# Fitting a nanobody to a SUKH-3 immunity protein

A site made of strands, helix and loops poses a mixed chemical problem: a binder must cover nonpolar surface without stranding charges or backbone groups that would otherwise bond to water. Here the site belonged to the SUKH-3 immunity protein of an actinomycete toxin-antitoxin system, and the binder was a nanobody. All structures and binding outcomes were computed rather than measured.

Target sequence: MTRAAATGYDGLSSRQPPESELRAFLRDCFALGDEELFVGHADRVTEALAAIPADARFAAFCTYREVSGHFAMAFDVGIEGRLAERVGRREFAVRLAACFATYVLYGDTEPPGLWSLIRPDGSHLLAALHEDDDRYLLDVVTAPLPDKPGVRVDESLWQVH

Starting nanobody: QLQLVESGGGLVQAGGSLRLSCTASGFSFIMGWFRQGPGKEREFVASILWTVGITYYADSVKGRFTISRDNAKNTLYLQMNSLKSEDTAVYYCAAVDVFALGAAPDPDKYDYWGKGTRVTVSS

Predicted starting complex, target first:
Amino acid sequence: MTRAAATGYDGLSSRQPPESELRAFLRDCFALGDEELFVGHADRVTEALAAIPADARFAAFCTYREVSGHFAMAFDVGIEGRLAERVGRREFAVRLAACFATYVLYGDTEPPGLWSLIRPDGSHLLAALHEDDDRYLLDVVTAPLPDKPGVRVDESLWQVH
Amino acid sequence: QLQLVESGGGLVQAGGSLRLSCTASGFSFIMGWFRQGPGKEREFVASILWTVGITYYADSVKGRFTISRDNAKNTLYLQMNSLKSEDTAVYYCAAVDVFALGAAPDPDKYDYWGKGTRVTVSS
Repeated sequence: MTRAAATGYDGLSSRQPPESELRAFLRDCFALGDEELFVGHADRVTEALAAIPADARFAAFCTYREVSGHFAMAFDVGIEGRLAERVGRREFAVRLAACFATYVLYGDTEPPGLWSLIRPDGSHLLAALHEDDDRYLLDVVTAPLPDKPGVRVDESLWQVH
Repeated sequence: QLQLVESGGGLVQAGGSLRLSCTASGFSFIMGWFRQGPGKEREFVASILWTVGITYYADSVKGRFTISRDNAKNTLYLQMNSLKSEDTAVYYCAAVDVFALGAAPDPDKYDYWGKGTRVTVSS
């Protein structure tokens, strides 16, 4: 039987939950035991890994860091293929958005330059993003964001994908 | 099925430099370089974790080789400086789709392999 490839669910969140809550979400989302999951801040991963047995194995590996603009957290979640088969990228983003009442932005579109944006209610928009170092600003979205009225709306982004 | 394609191998004089590249067709938790000299087992050279860029090096190459990656291009690099005749080998790009800290130096833990690129260091 062919083993599904590992994948990464990376993205941005408009809110940054406490690490313990992010860990609990990931455990529940992927149905993992505590020792199968790593969660840590990107600047402290080397330190944290030095304290872990060399034979440690993780089914999921999450790092996060602070960002600015319309988003507060960037996350990177590497997962085994068996987990990706059960919980796809969009479903992961929908669950994350609902759990923390947050916008979640991730890339899965062609052509490059458009992003998926999941609202807390699970609805899916397309977005154009301006990125400058660690500052991320929504340039255009496909439907109004009531709490971000300055973001331009252009429904025609759906027609390019 | 992840595909790995190496390039950049060749003939170089001792003390010289060479840069290897490996393009992957998709995501991997850990990517690394291994090498196999004539009549020898494959040996670990360097590896890098996908998410945070943490690197590991064999003692024999520390300070001389630098592993890096460009996630946007799914490309792994190995910059090899101060080359020695004992660096002569076929260099293989490899990838792991299971995150295991002990996997980095162990070739039996890598799931995907390139065809290799030959590096010859002459004196």

Numbering ran sequentially along each chain, without an antibody scheme. Each mutant was made from, and compared with, the incumbent, the best design up to that point.

## The target's strands and N-terminal segment

The F27E/F29Y form of the binder was predicted to grip the target less tightly. Binder F27 had covered target A6, T7 and G8, while binder F29 lay against target A6 and G78 to E80. The mutant could not be placed reliably, but a charge probably suited this largely uncharged patch poorly.

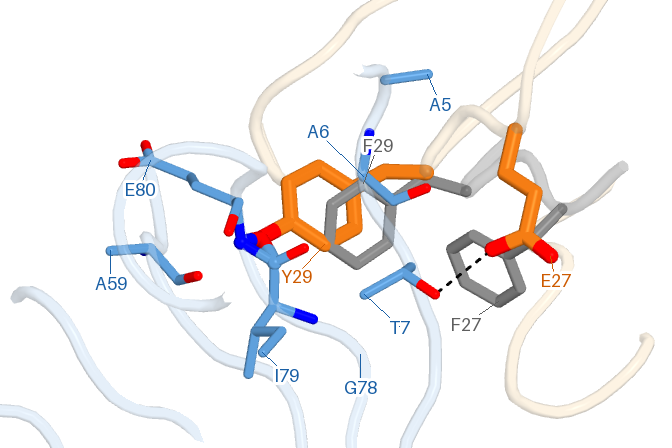
F27E and F29Y near target A6, T7 and G78 to E80, with old side chains gray, new ones orange and target residues blue. Throughout, dashed lines are the polar contacts of just the one model drawn; the text goes by what most predictions agree on, which may be fewer bonds.

Once Y56R and D97W were introduced, the modelled interaction weakened. Binder Y56 had made no consistent contact, whereas D97 had formed a salt bridge with target R3. No dependable structure emerged, though tryptophan could not have supplied that charge pairing.

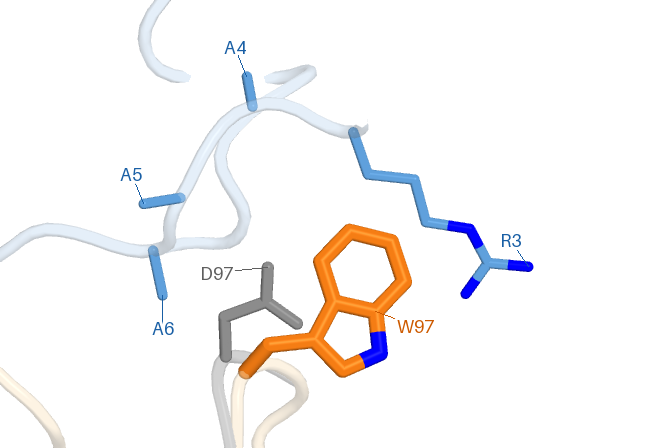
D97W beside target R3 to A6.

It seemed that F29K with L49M, placed in the incumbent, was unfavorable to predicted binding. Binder L49 had only grazed target L49, so losing the well-packed binder F29 ring was the likelier cause. The new contacts remained uncertain.

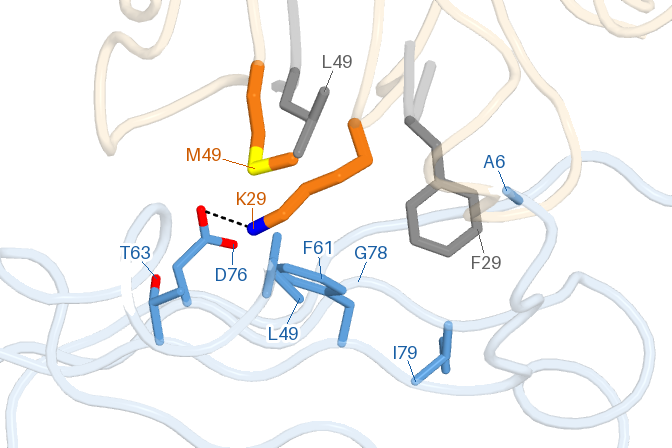
Binder edits F29K and L49M near target A6, L49, F61 and I79.

The F27I/L49V form was expected to hold the target less tightly. Both edits preserved nonpolar character, yet no convincing arrangement resulted. Perhaps a flat ring fitted over target A6 to G8 better than branched isoleucine could.

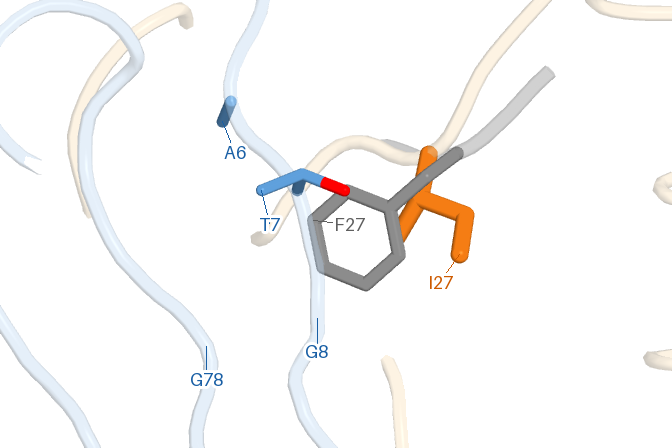
F27I beside target A6, T7, G8 and G78.

With F27Q and W50I introduced, the computed interaction weakened. Binder W50 had rested on target G8, D76 and V77, adjoining the patch under binder F27. The mutant's position was unresolved, but removing both rings plausibly uncovered much of the strand surface.

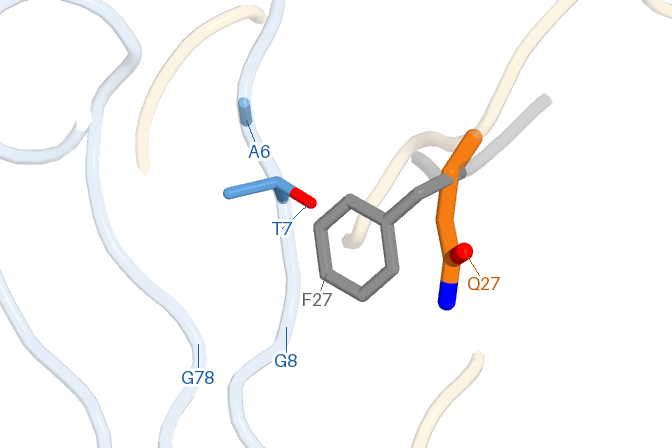
F27Q beside target A6, T7, G8 and G78.

D97W with D111Y appeared unfavorable to predicted binding, leaving the starting design as the incumbent. Both binder aspartates had formed salt bridges with target R3. Neither replacement could balance its charge, although no trustworthy structure showed where they went.

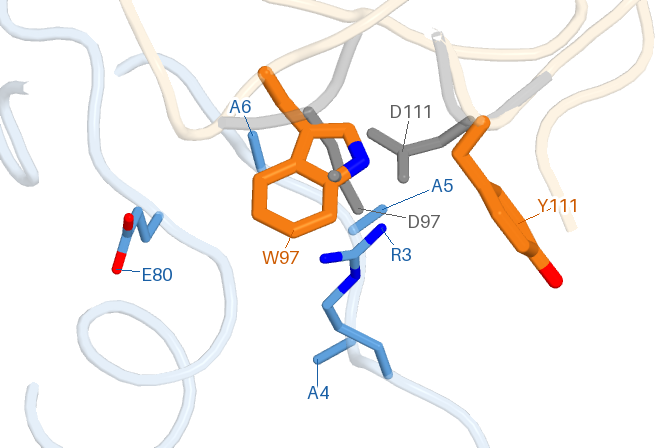
D97W and D111Y, laid onto the earlier design's pose, near target R3 to A6 and E80.

## The third binding loop and its surroundings

The V98Y/A100E form was predicted to grip the target far more tightly and became the incumbent. Binder V98 and A100 had both touched target R57. Y98 kept that contact, while E100 lay against target D55. Tyrosine may have offered arginine a broader surface, but contact between two acids did not readily explain a gain, and neither edit was tested alone.

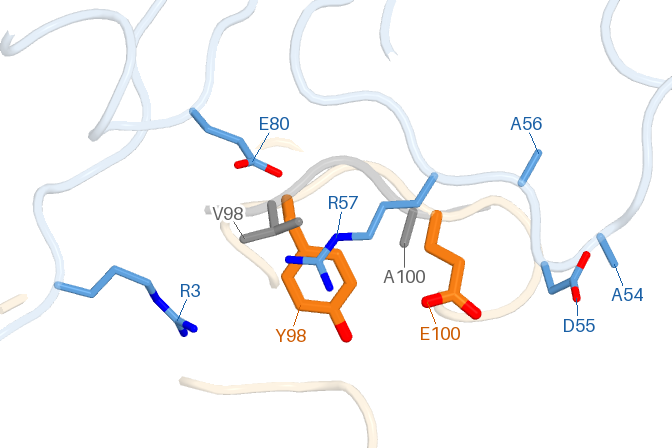
V98Y and A100E near target R3, A54 to R57 and E80.

Once F29W and G102M were introduced, the modelled interaction weakened sharply. Binder F29 had fitted against target A6 and G78 to E80, and binder G102 had shared a backbone hydrogen bond with target A54. Added bulk may have crowded either site, but the mutant could not be positioned with confidence.

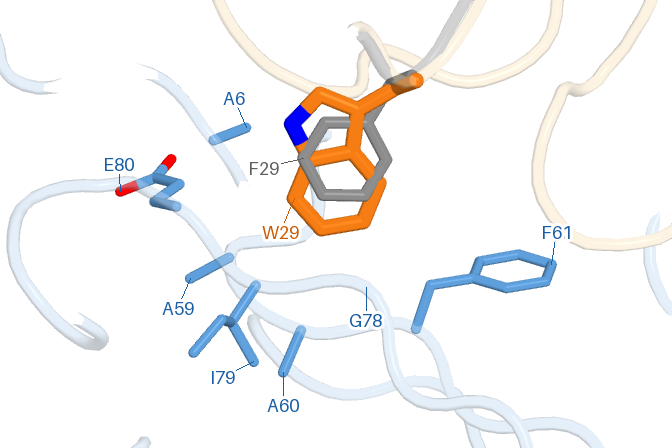
F29W among target A6, F61 and G78 to E80.

It seemed that Y98D with L101K was highly unfavorable to predicted binding. In the incumbent, binder L101 nestled against target L49, I52 and A54 and bonded to the A54 backbone. The new geometry was uncertain, but burying lysine there would probably be costly, as might removing the ring beside target R57.

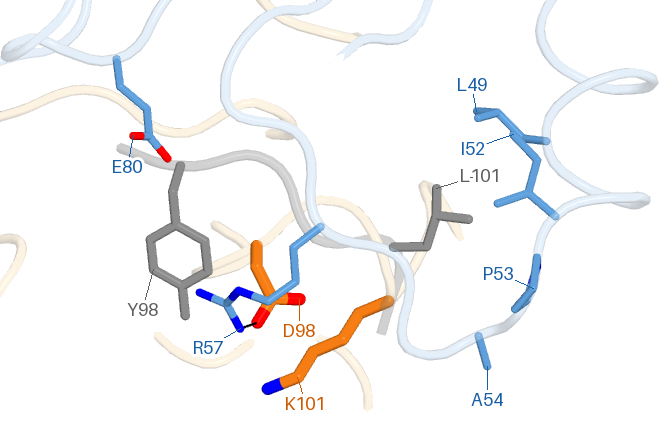
Y98D and L101K near target L49, I52, A54 and R57.

The F99I/G102F form was expected to grip far less tightly. Binder residue 99 kept its backbone bond to target F58 but exchanged target F61 for G78 and I79. Binder F102 reached target L49, giving up glycine's bond to target A54. A new salt bridge from binder E100 to target R57 evidently did not compensate.

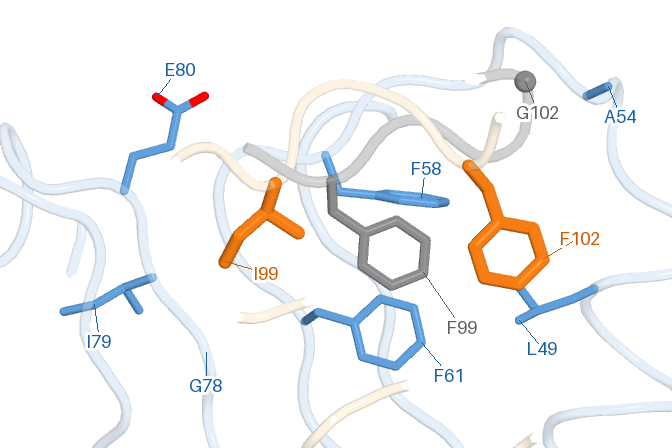
F99I and G102F among target L49, A54, F58, F61 and I79.

After Y98N and L101H were introduced, the computed interaction weakened. Binder H101 retained leucine's packing partners and bonded to the backbones of target L49 and A56, but binder N98 merely brushed target R57 and E80. The hydrogen bonds apparently could not offset a lost ring or a more polar residue 101.

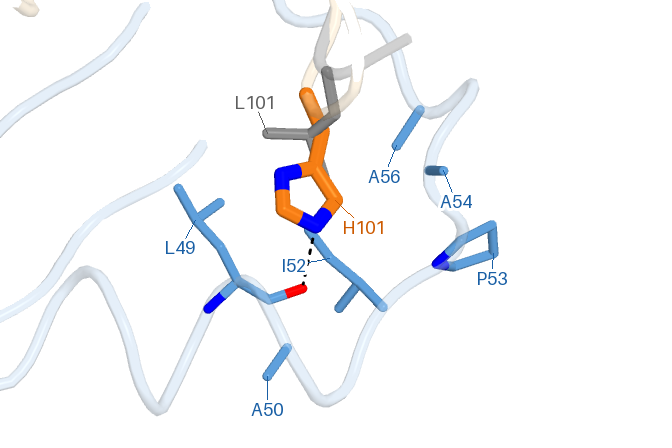
L101H among target L49, I52, A54 and A56.

E100A with L101I, placed in the incumbent, appeared strongly unfavorable to predicted binding. Binder A100 lost glutamate's contact with target D55. Binder I101 still met target L49 and I52 and added F58, but lost both packing and backbone bonding to target A54, suggesting a less secure seat for the loop.

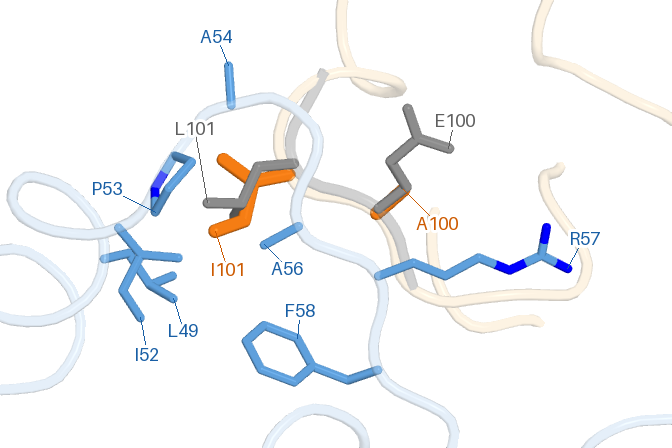
E100A and L101I near target L49, I52, A54, R57 and F58.

The F99L/G102R form was predicted to hold the target far less tightly. Binder L99 kept phenylalanine's partners, target F58 and F61, though without an aromatic face. Binder R102 touched target A54 but lacked glycine's backbone bond, and binder L101 left target I52. A long side chain may have displaced the loop.

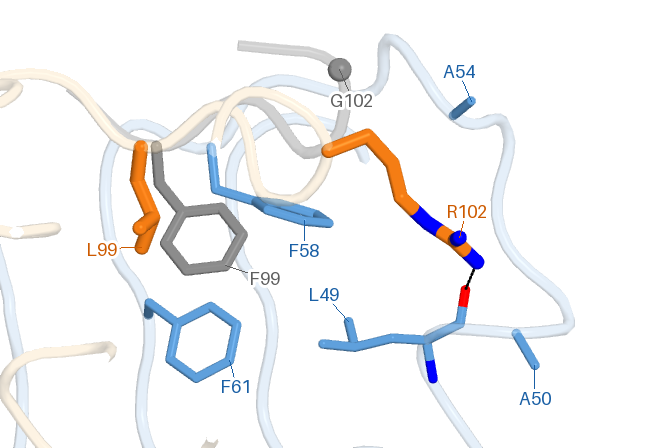
F99L and G102R near target L49, A54, F58 and F61.

## The central patch and its flanks

Once T51I and L101F were introduced, the modelled interaction weakened. Binder I51 added target D76 and V77 to threonine's contact with F61, but binder W50 lost its hold on target D76 to G78. Binder F101 lost target I52 and the backbone bond to A54, perhaps because the ring was too large.

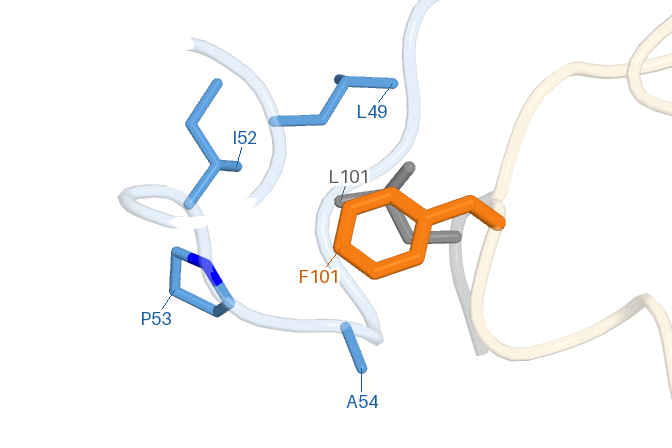
L101F beside target L49, I52, P53 and A54.

It seemed that G102S with D111Y was favorable to predicted binding, and both edits were carried forward. Binder S102 kept the backbone bond to target A54 and added packing and a side-chain bond to the same backbone. Binder Y111 lay against target R3, replacing a salt bridge, while binder D97 remained to pair with that charge. Either edit could have supplied the gain.

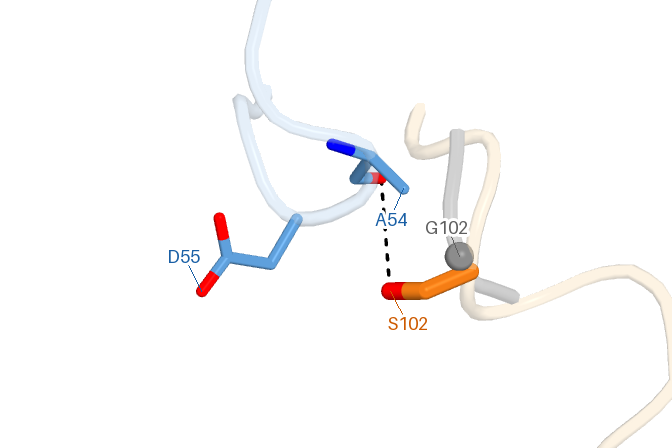
G102S beside target A54 and D55.

The E100W/L101I form was expected to grip far less tightly. Binder residue 100 moved from target D55 to R57. Binder I101 still touched target L49 and A54 but again lacked the backbone bond, hinting that branching near the main chain distorted the loop.

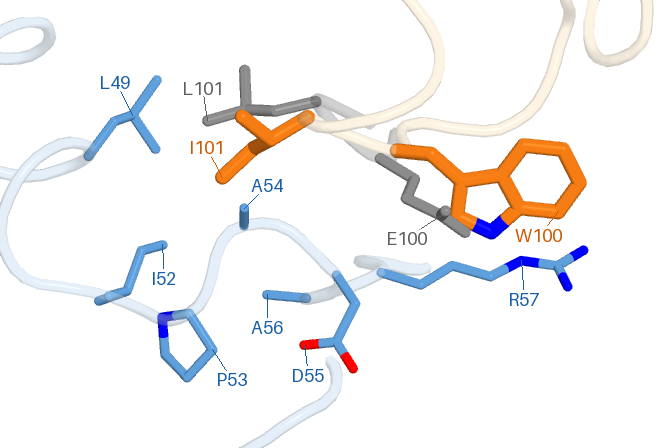
E100W and L101I near target L49 and A54 to R57.

With F27T and T51P introduced, the computed interaction weakened. Binder T27 gained a backbone bond to target A6 but surrendered the ring's packing on target A6 to G8 and G78. Binder P51 settled against target F61, which threonine had only skimmed. Lost ring coverage or proline's rigidity could have been responsible.

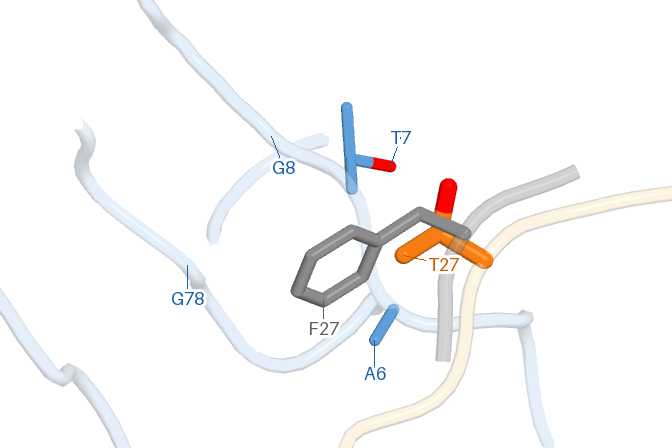
F27T beside target A6, T7, G8 and G78.

T51I with V52T appeared favorable to predicted binding, and this mutant became the incumbent. Binder I51 pressed against target F61 and T63, which T51 had scarcely reached, while binder T52 kept valine's contacts with target V45 and F61. Binder F29 also gained target F61. Fuller burial of that ring was a plausible explanation, although T51I had earlier been part of a losing pair with L101F.

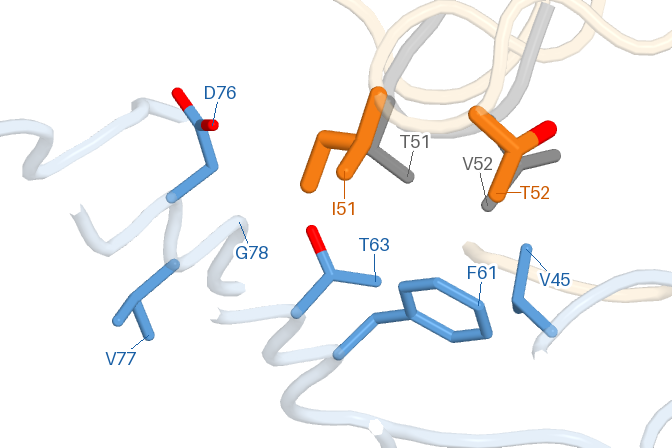
T51I and V52T among target V45, F61, T63 and D76.

## The whole interface

The best design carried T51I, V52T, V98Y, A100E, G102S and D111Y. Its interface was confidently modelled, and its predicted binding was far better than the starting design's.

Final nanobody: QLQLVESGGGLVQAGGSLRLSCTASGFSFIMGWFRQGPGKEREFVASILWITGITYYADSVKGRFTISRDNAKNTLYLQMNSLKSEDTAVYYCAAVDYFELSAAPDPDKYYYWGKGTRVTVSS

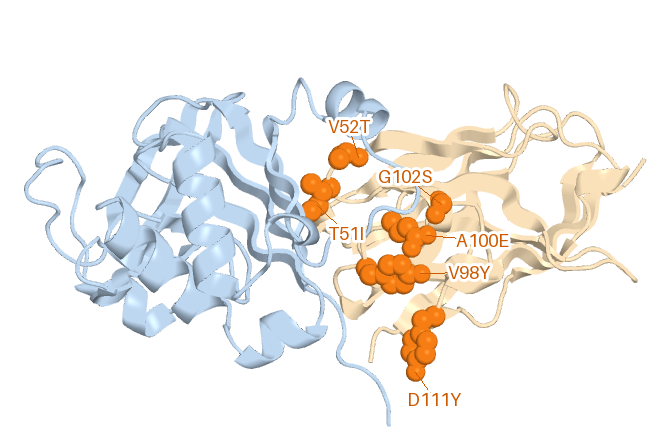
The final complex, with the target pale blue, the binder pale orange and side chains that differ from the start as orange spheres.

Because edits came in pairs, preferences at single positions remained inferences. Over the target's strands, the predictions favored aromatic rings at binder F27, F29 and W50, with I51 and T52 against target F61. Around target R3, they favored an acid at binder 97 and accepted tyrosine at 111.

In the binder's third loop, they favored Y98 against target R57 together with binder E100, phenylalanine at 99 against target F58 and F61, leucine at 101 against target L49, and a small hydrogen-bonding serine at 102. They disfavored pairs that replaced the binder's interface rings, put charges on nonpolar patches, removed D97, exchanged L101 or made residue 102 bulky. Overall, the predictions favored close nonpolar packing that preserved the backbone hydrogen bonds to target A54 and F58.